# Changing a nanobody against a DUF2007 domain-containing protein

The target is a DUF2007 domain-containing protein from Flavobacteriales.

Target sequence: MSELVILLQSSYLYEIEIAKSKLASRDIPSYVKNEFVNNVAVFPMSQNYVLVVSENDLEEAKKILEEDDSVDESEML

Starting nanobody, numbered sequentially along the chain: QVQLVESGGGLVQPGRSLRLSCAASGYSFRFTNHAWYRQAPGKQRELVASIDYYGTTNYADSVKGRFTISRDNGKNTVYLQMNSLKPEDTAVYYCNVFGTDYWGQGTQVTVSS

Predicted complex (target, then binder):
């Protein structure tokens, strides 16, 4: 089955929106999934934005996000 | 299919150490946040430690200084190093994608003489 899978989690909506814009520019649809927000989960609702993509797009989407992640902060070992 | 598989639990004497592993697949491990929870019989499940994808950690007061959460993005694995184990640490330990319904099956840790 073609399923939506988690690509990115963030406490900041702007980070989600930037990621969506990058994916759209590369013709990859993505969606903000708010199931836990609607289910009144105590902590995830206020600080847990989840961006999902098709499982078929997951590996390409990850590569797109890693392109920016490889700047200065990729050395966090 | 999202999978979280815990391992490394067991029976140990007080004062000893265990290292739990959580092998993950089926989602973007690199850009997501992870947590270890535990549940002792008759008690509510409690957060033990969390790590976000930036590497920032948080710990329950009862385990600070004894437990360390870490992640290896190359292996899609989250670890919980548990030192100076006490009988009060006896519980089933669960790996979780923080703030979601993705849970592992749990691994039993029993600390007893």
């Amino acid at each position: 089955m073609s399923e939506l899978v988690i690509l990115l989690q963030s406490s900041y909506l702007y980070e989600i929106e930037i990621a969506k814009s990058k994916l759209a520019s590369r013709d990859i649809p993505s969606y903000v999934k708010n199931e836990f927000v609607n289910n009144v989960a105590v902590f995830p609702m206020s600080q847990n934005y989840v961006l999902v993509v098709s499982e078929n797009d997951l590996e390409e989407a990850k590569k797109i996000l890693e392109e920016d992640d490889s700047v200065d902060e990729s050395e966090m070992l | 299919q999202v999978q979280l598989v815990e391992s490394g639990g067991g029976l140990v004497q007080p004062g000893r150490s265990l290292r739990l592993s959580c092998a993950a697949s089926g989602y973007s491990f690199r850009f997501t946040n992870h947590a270890w929870y535990r549940q002792a019989p008759g008690k509510q499940r409690e957060l033990v430690a969390s790590i976000d994808y930036y590497g920032t950690t948080n710990y329950a007061d009862s385990v600070k200084g004894r437990f360390t959460i870490s992640r290896d993005n190359g292996k899609n694995t989250v670890y919980l190093q548990m030192n100076s184990l006490k009988p009060e640490d006896t519980a089933v330990y669960y790996c979780n994608v923080f703030g979601t319904d993705y849970w592992g099956q749990g691994t039993q840790v029993t600390v007893s003489s």

All structures here are computed, and whether a change strengthens, weakens or maintains binding is likewise a prediction, not a measurement.

## 1. G26W

Gly26, in the nanobody's CDR1, only grazes the target's Val5. With tryptophan here the mutant ranks worse than the starting design, which remains the running best. The complex cannot be modelled reliably, so there are no new contacts to read. The loop may need glycine's small size or backbone freedom.

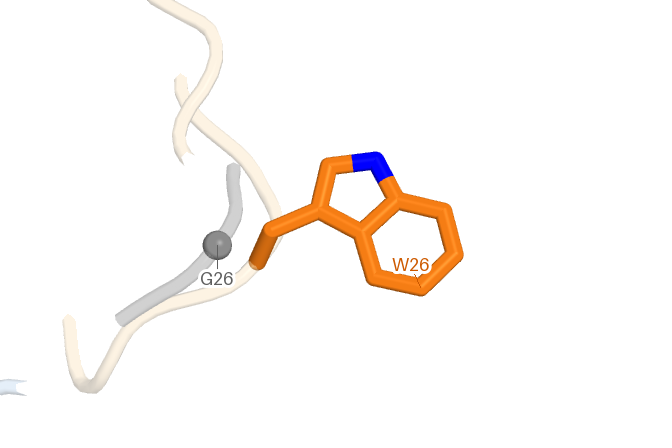
G26W, with the old side chain in gray and the new in orange; target residues are blue in these close-ups, though none is near enough to appear here. Throughout, dashed lines are the polar contacts of just the one model drawn; the discussion ignores those that don't recur across predictions.

## 2. F98N

Phe98, in CDR3, hydrogen-bonds through its backbone to the target's Gln9. The asparagine mutant ranks better and becomes the running best. Asn98 keeps that bond, and the nanobody's Tyr102 gains a hydrogen bond to the backbone of target Ile6. The benefit looks indirect: losing the bulky ring may let CDR3 settle more comfortably against the target's strand.

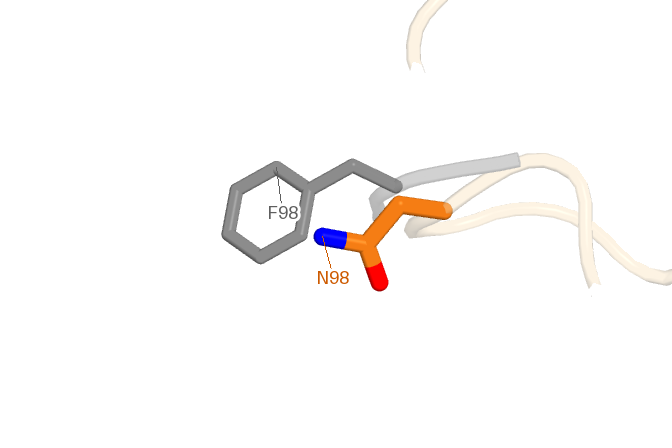
The F98N change, with no target residue close enough to be drawn.

## 3. F31Q

Phe31 in CDR1 lies against the target's strand residue Leu8 and helix residues Leu65 and Glu66, and pairs backbone to backbone with Gln9. Glutamine ranks worse. It retains the pairing and the Leu8 contact but loses both helix residues. A flexible, polar side chain is probably a poor substitute for a broad hydrophobic ring between two leucines.

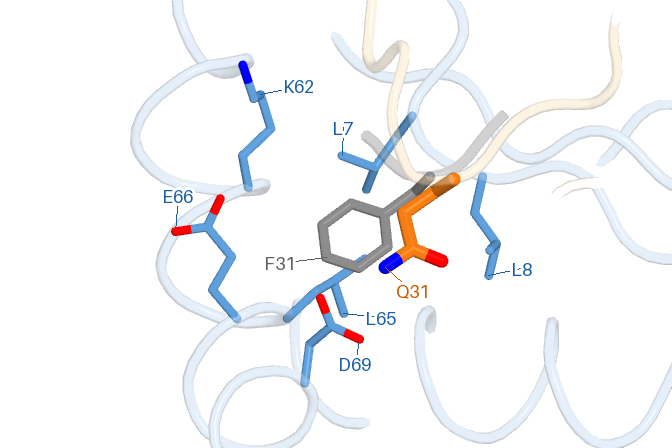
F31Q beside target residues Leu7, Leu8, Lys62, Leu65, Glu66 and Asp69.

## 4. Y102F

Tyr102 in CDR3 rests on the target's Ile6 and hydrogen-bonds to its backbone. Removing the hydroxyl gives a mutant that ranks worse. Phe102 still meets Ile6 and also reaches target Phe36, but the hydrogen bond is gone, and the nanobody's Thr100 loses contact with Ile6. The hydroxyl seems to hold CDR3 in place in a way that extra hydrophobic contact cannot.

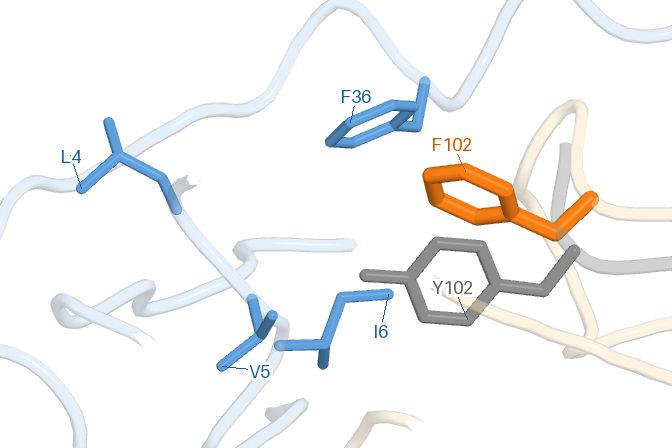
Y102F with the target's Leu4, Val5, Ile6 and Phe36.

## 5. T32N

In the running best, Thr32 of CDR1 sits against the target's Ile6. Asparagine ranks far worse, and no trustworthy binding arrangement emerges. Threonine's branched side chain favors an extended backbone and offers a methyl group for packing. Asparagine does neither, which may matter right beside the nanobody's backbone pairing with Gln9.

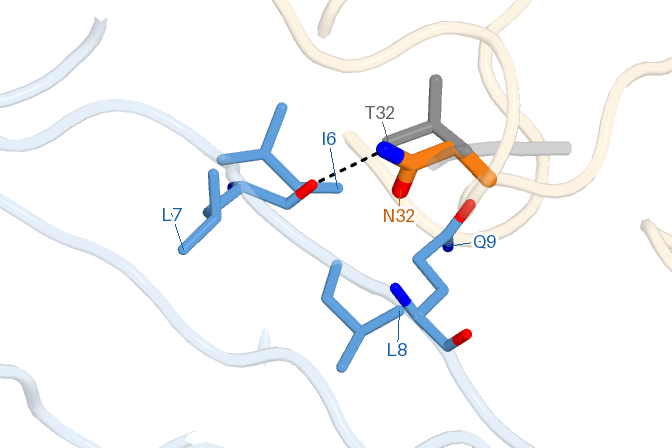
T32N alongside Ile6, Leu7, Leu8 and Gln9 of the target.

## 6. Y53K

Tyr53, in CDR2, touches the target's Leu8 and hydrogen-bonds to Glu15 on a helix. Lysine ranks better, and the running best now carries both F98N and Y53K. Lys53 keeps the Leu8 contact, forms a salt bridge with Glu15 and adds a hydrogen bond to the backbone of Gln9. It plausibly suits both sides of this site, with an aliphatic stem for the leucine and a positive tip for the carboxylate and backbone carbonyl.

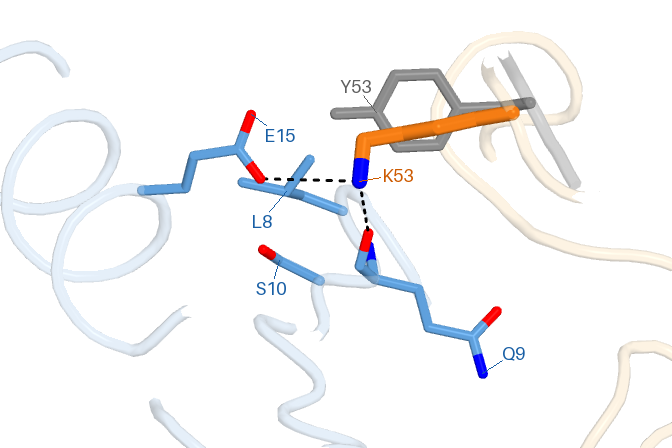
Y53K near the target's Leu8, Gln9, Ser10 and Glu15.

## 7. N33H

Asn33 in CDR1 leans on the target's Gln9 and hydrogen-bonds to it through its own backbone. With histidine the ranking is about the same, so Asn33 stays. His33 makes the same contacts, although the nanobody's Lys53 slips off Leu8. Because the hydrogen bond comes from the main chain, the choice between these side chains probably matters little.

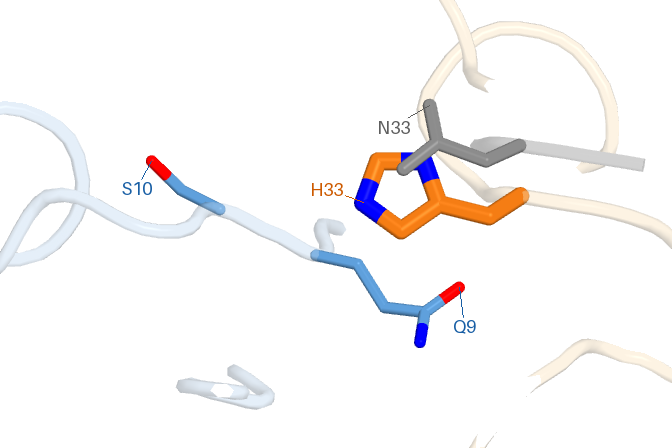
N33H next to target residues Gln9 and Ser10.

## 8. Y27D

Tyr27 in CDR1 makes only glancing contact with the target's Val5, Ile6 and Leu58. The aspartate mutant ranks far worse and cannot be placed on the target with confidence. Such light contacts do not explain so large a loss. The ring may instead support the shape of CDR1, a job a small charged residue would do poorly.

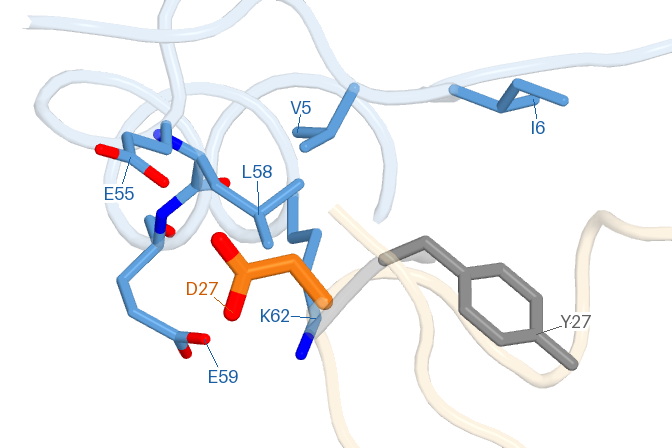
Y27D overlaid on the running best's pose, with target residues Val5, Ile6, Glu55, Leu58, Glu59 and Lys62.

## 9. Y27K

The same Tyr27, brushing Val5, Ile6 and Leu58 of the target, now becomes lysine. This mutant also ranks far worse, again without a dependable model of the complex. Since both signs of charge fare badly, repulsion from the target's nearby acidic residues is unlikely to be the whole story. Loss of the aromatic ring is the simpler inference.

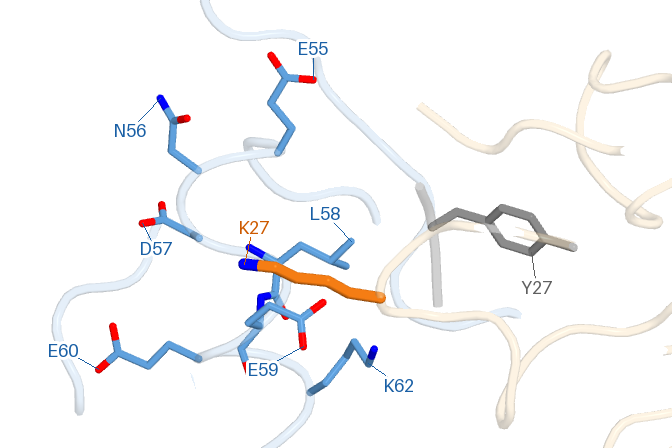
Y27K overlaid on the running best's pose, beside the target's Glu55, Asn56, Asp57, Leu58, Glu59, Glu60 and Lys62.

## 10. Y102R

Arginine replaces Tyr102, whose ring and hydroxyl both engage the target's Ile6. The result ranks worse. Arg102 only skims Ile6 and makes no hydrogen bond to its backbone, and the nanobody's Thr100 again loses its Ile6 contact. Taken with Y102F, this suggests that the site wants ring and hydrogen-bond donor together, in tyrosine's geometry.

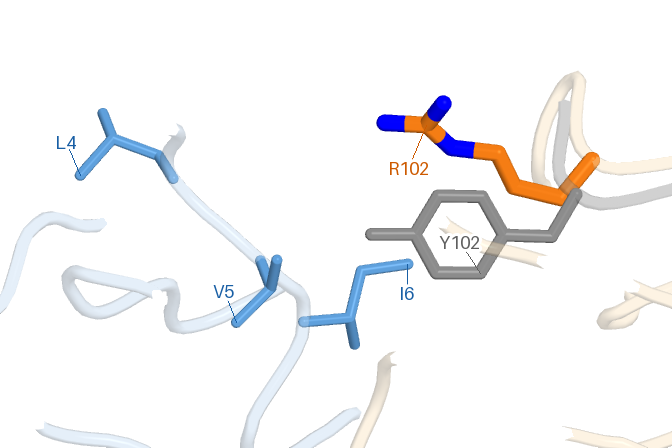
Y102R with Leu4, Val5 and Ile6 of the target.

## 11. R30S

Arg30 in CDR1 lies along the target's Glu66 and forms salt bridges with it and Asp69. Serine leaves the ranking essentially unchanged, and the running best keeps Arg30. Ser30 has no persistent contact with the target, so those salt bridges appear dispensable. Ion pairs at an exposed rim often contribute little, because water solvates the separated charges well.

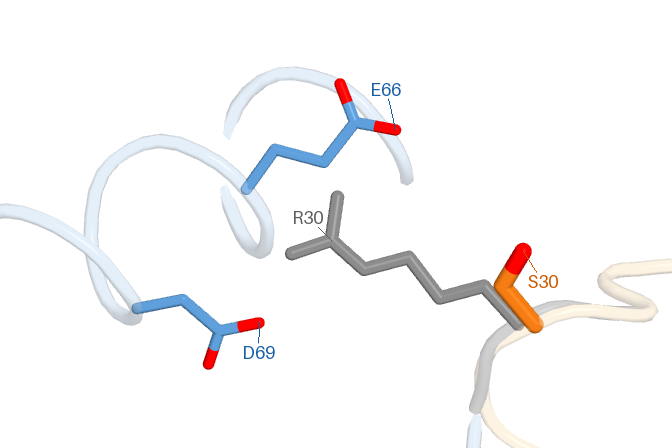
R30S facing the target's Glu66 and Asp69.

## 12. G26D

Gly26, which in the running best lightly brushes the target's Val5 and Leu58, changes to aspartate. The mutant ranks worse. Asp26 just grazes Val5, but the contacts around target Ile6 are rearranged: the nanobody's Val2 and Tyr27 move onto it, while Thr100 lets go and Tyr102 loses its hydrogen bond. With two very different replacements disfavored, glycine is probably valuable for the loop shape it allows.

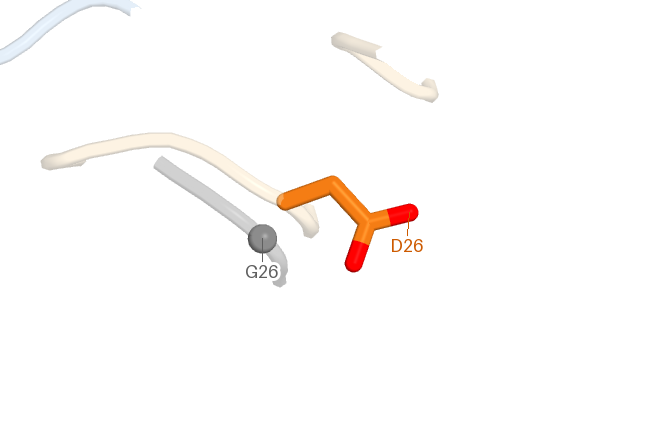
The G26D change, with no target residue near enough to show.

## 13. S28V

Ser28 in CDR1 pairs its backbone with the target's Ile6, hydrogen-bonds to the backbone of Leu7, and touches Leu7 and Lys62. Valine ranks worse. Val28 keeps only the Lys62 contact, and the disturbance spreads. The nanobody's Tyr27 and Phe31 pick up Ile6 and Leu7 respectively, but Phe31 loses Glu66, Lys53 loses Leu8 and Thr100 loses Ile6. Serine's small size and hydroxyl likely let the backbones approach closely enough to pair.

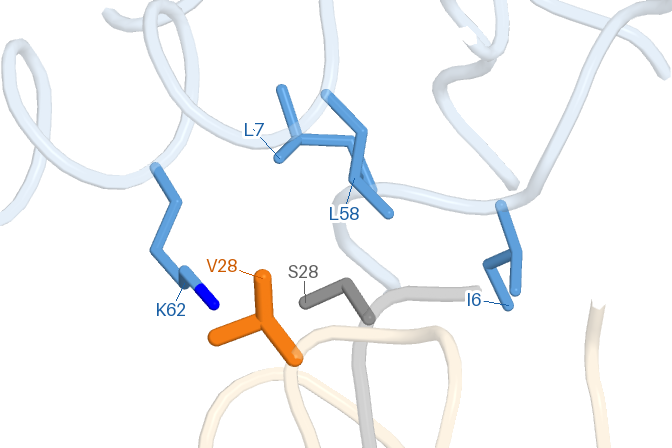
S28V among target residues Ile6, Leu7, Leu58 and Lys62.

## 14. F31V

Valine takes the place of Phe31, which spans the target's Leu8, Leu65 and Glu66 while its backbone pairs with Gln9. This ranks far worse, and the modelled complex is too uncertain to interpret. Valine is hydrophobic but short, and it fares worse than the longer glutamine did. The position therefore seems to need reach and bulk as well as hydrophobicity.

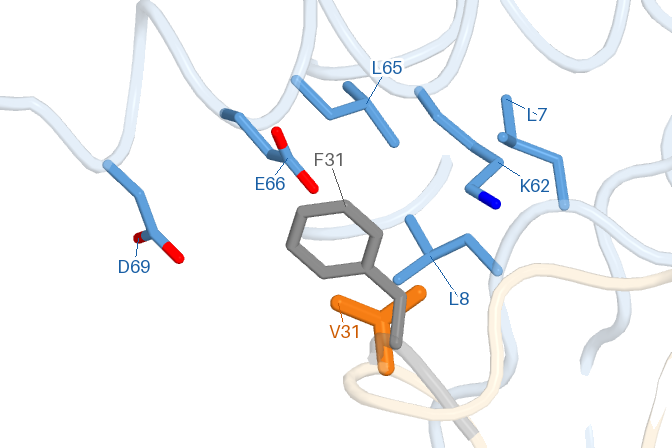
F31V beside the target's Leu7, Leu8, Lys62, Leu65, Glu66 and Asp69.

## 15. Y54P

Tyr54 in CDR2 hydrogen-bonds to the target's Glu15. Proline ranks about level with the running best and is not carried forward. Pro54 makes no lasting contact with the target. The lost bond may matter little because the nanobody's Lys53 already engages Glu15, and the loop apparently accommodates proline's constrained backbone.

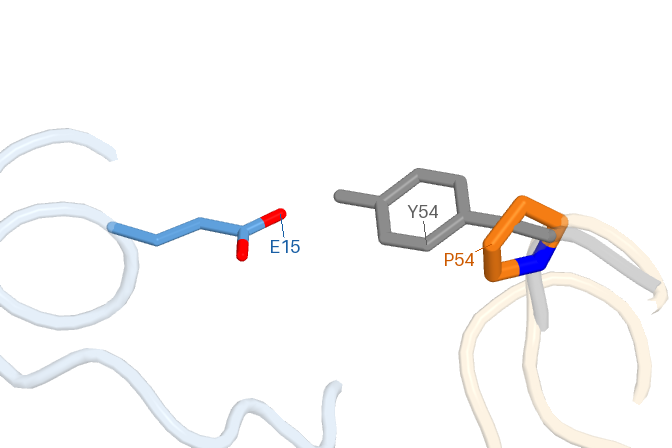
Y54P near Glu15 of the target.

## 16. G99K

Gly99 in CDR3 hydrogen-bonds through its backbone to Asn48, in a target loop. Lysine makes no real difference to the ranking, so glycine stays. Lys99 preserves the bond and adds side-chain contact with Asn48. There seems to be room here, but a flexible side chain resting on a polar loop probably buries little useful surface.

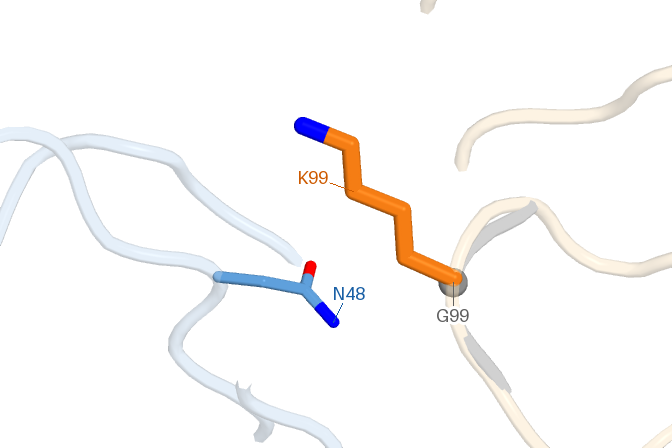
G99K next to the target's Asn48.

## What this target wants from a binder

The best design overall combines F98N and Y53K. It ranks far better than the starting nanobody, and its interface is predicted with confidence.

Final sequence: QVQLVESGGGLVQPGRSLRLSCAASGYSFRFTNHAWYRQAPGKQRELVASIDKYGTTNYADSVKGRFTISRDNGKNTVYLQMNSLKPEDTAVYYCNVNGTDYWGQGTQVTVSS

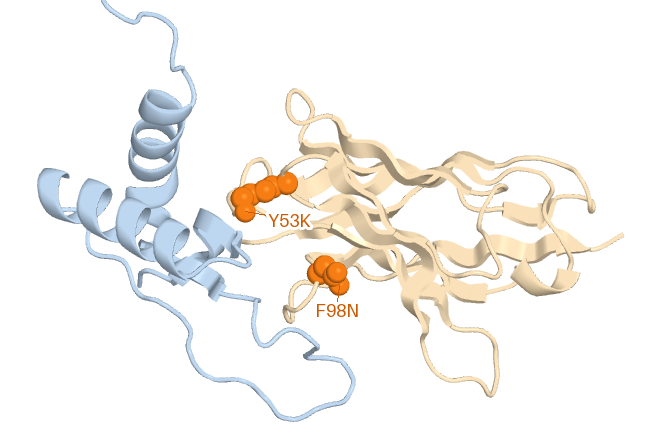
The whole final complex, with the target in pale blue, the nanobody in pale orange and the side chains that differ from the start as orange spheres.

The predictions favor a binder that follows the target's strand from Ile6 to Gln9 and satisfies its backbone. CDR1 carries much of this interface. It does best with a small hydroxyl-bearing serine at 28, a large aromatic phenylalanine at 31 to bridge target Leu8 and Leu65, and threonine at 32. Gly26 and Tyr27 are worth keeping despite their faint contacts, probably because they shape the loop.

On either side, the models prefer lysine at nanobody position 53, which reaches target Glu15 and the Gln9 backbone, and tyrosine at 102, with ring and hydroxyl both on target Ile6. Asparagine is favored over phenylalanine at 98, apparently for its effect on the rest of CDR3. Nanobody positions 30, 33, 54 and 99 each tolerate the substitution tried, with no predicted gain.

The changes to avoid, by these predictions, are adding a side chain at 26, trading the ring at 27 for a charge, shrinking 31 or making it polar, and replacing Thr32 with asparagine. Giving up the hydrogen bonds that Ser28 and Tyr102 make to the target's backbone is also disfavored, and these appear to count for more than the salt bridges from Arg30 at the rim.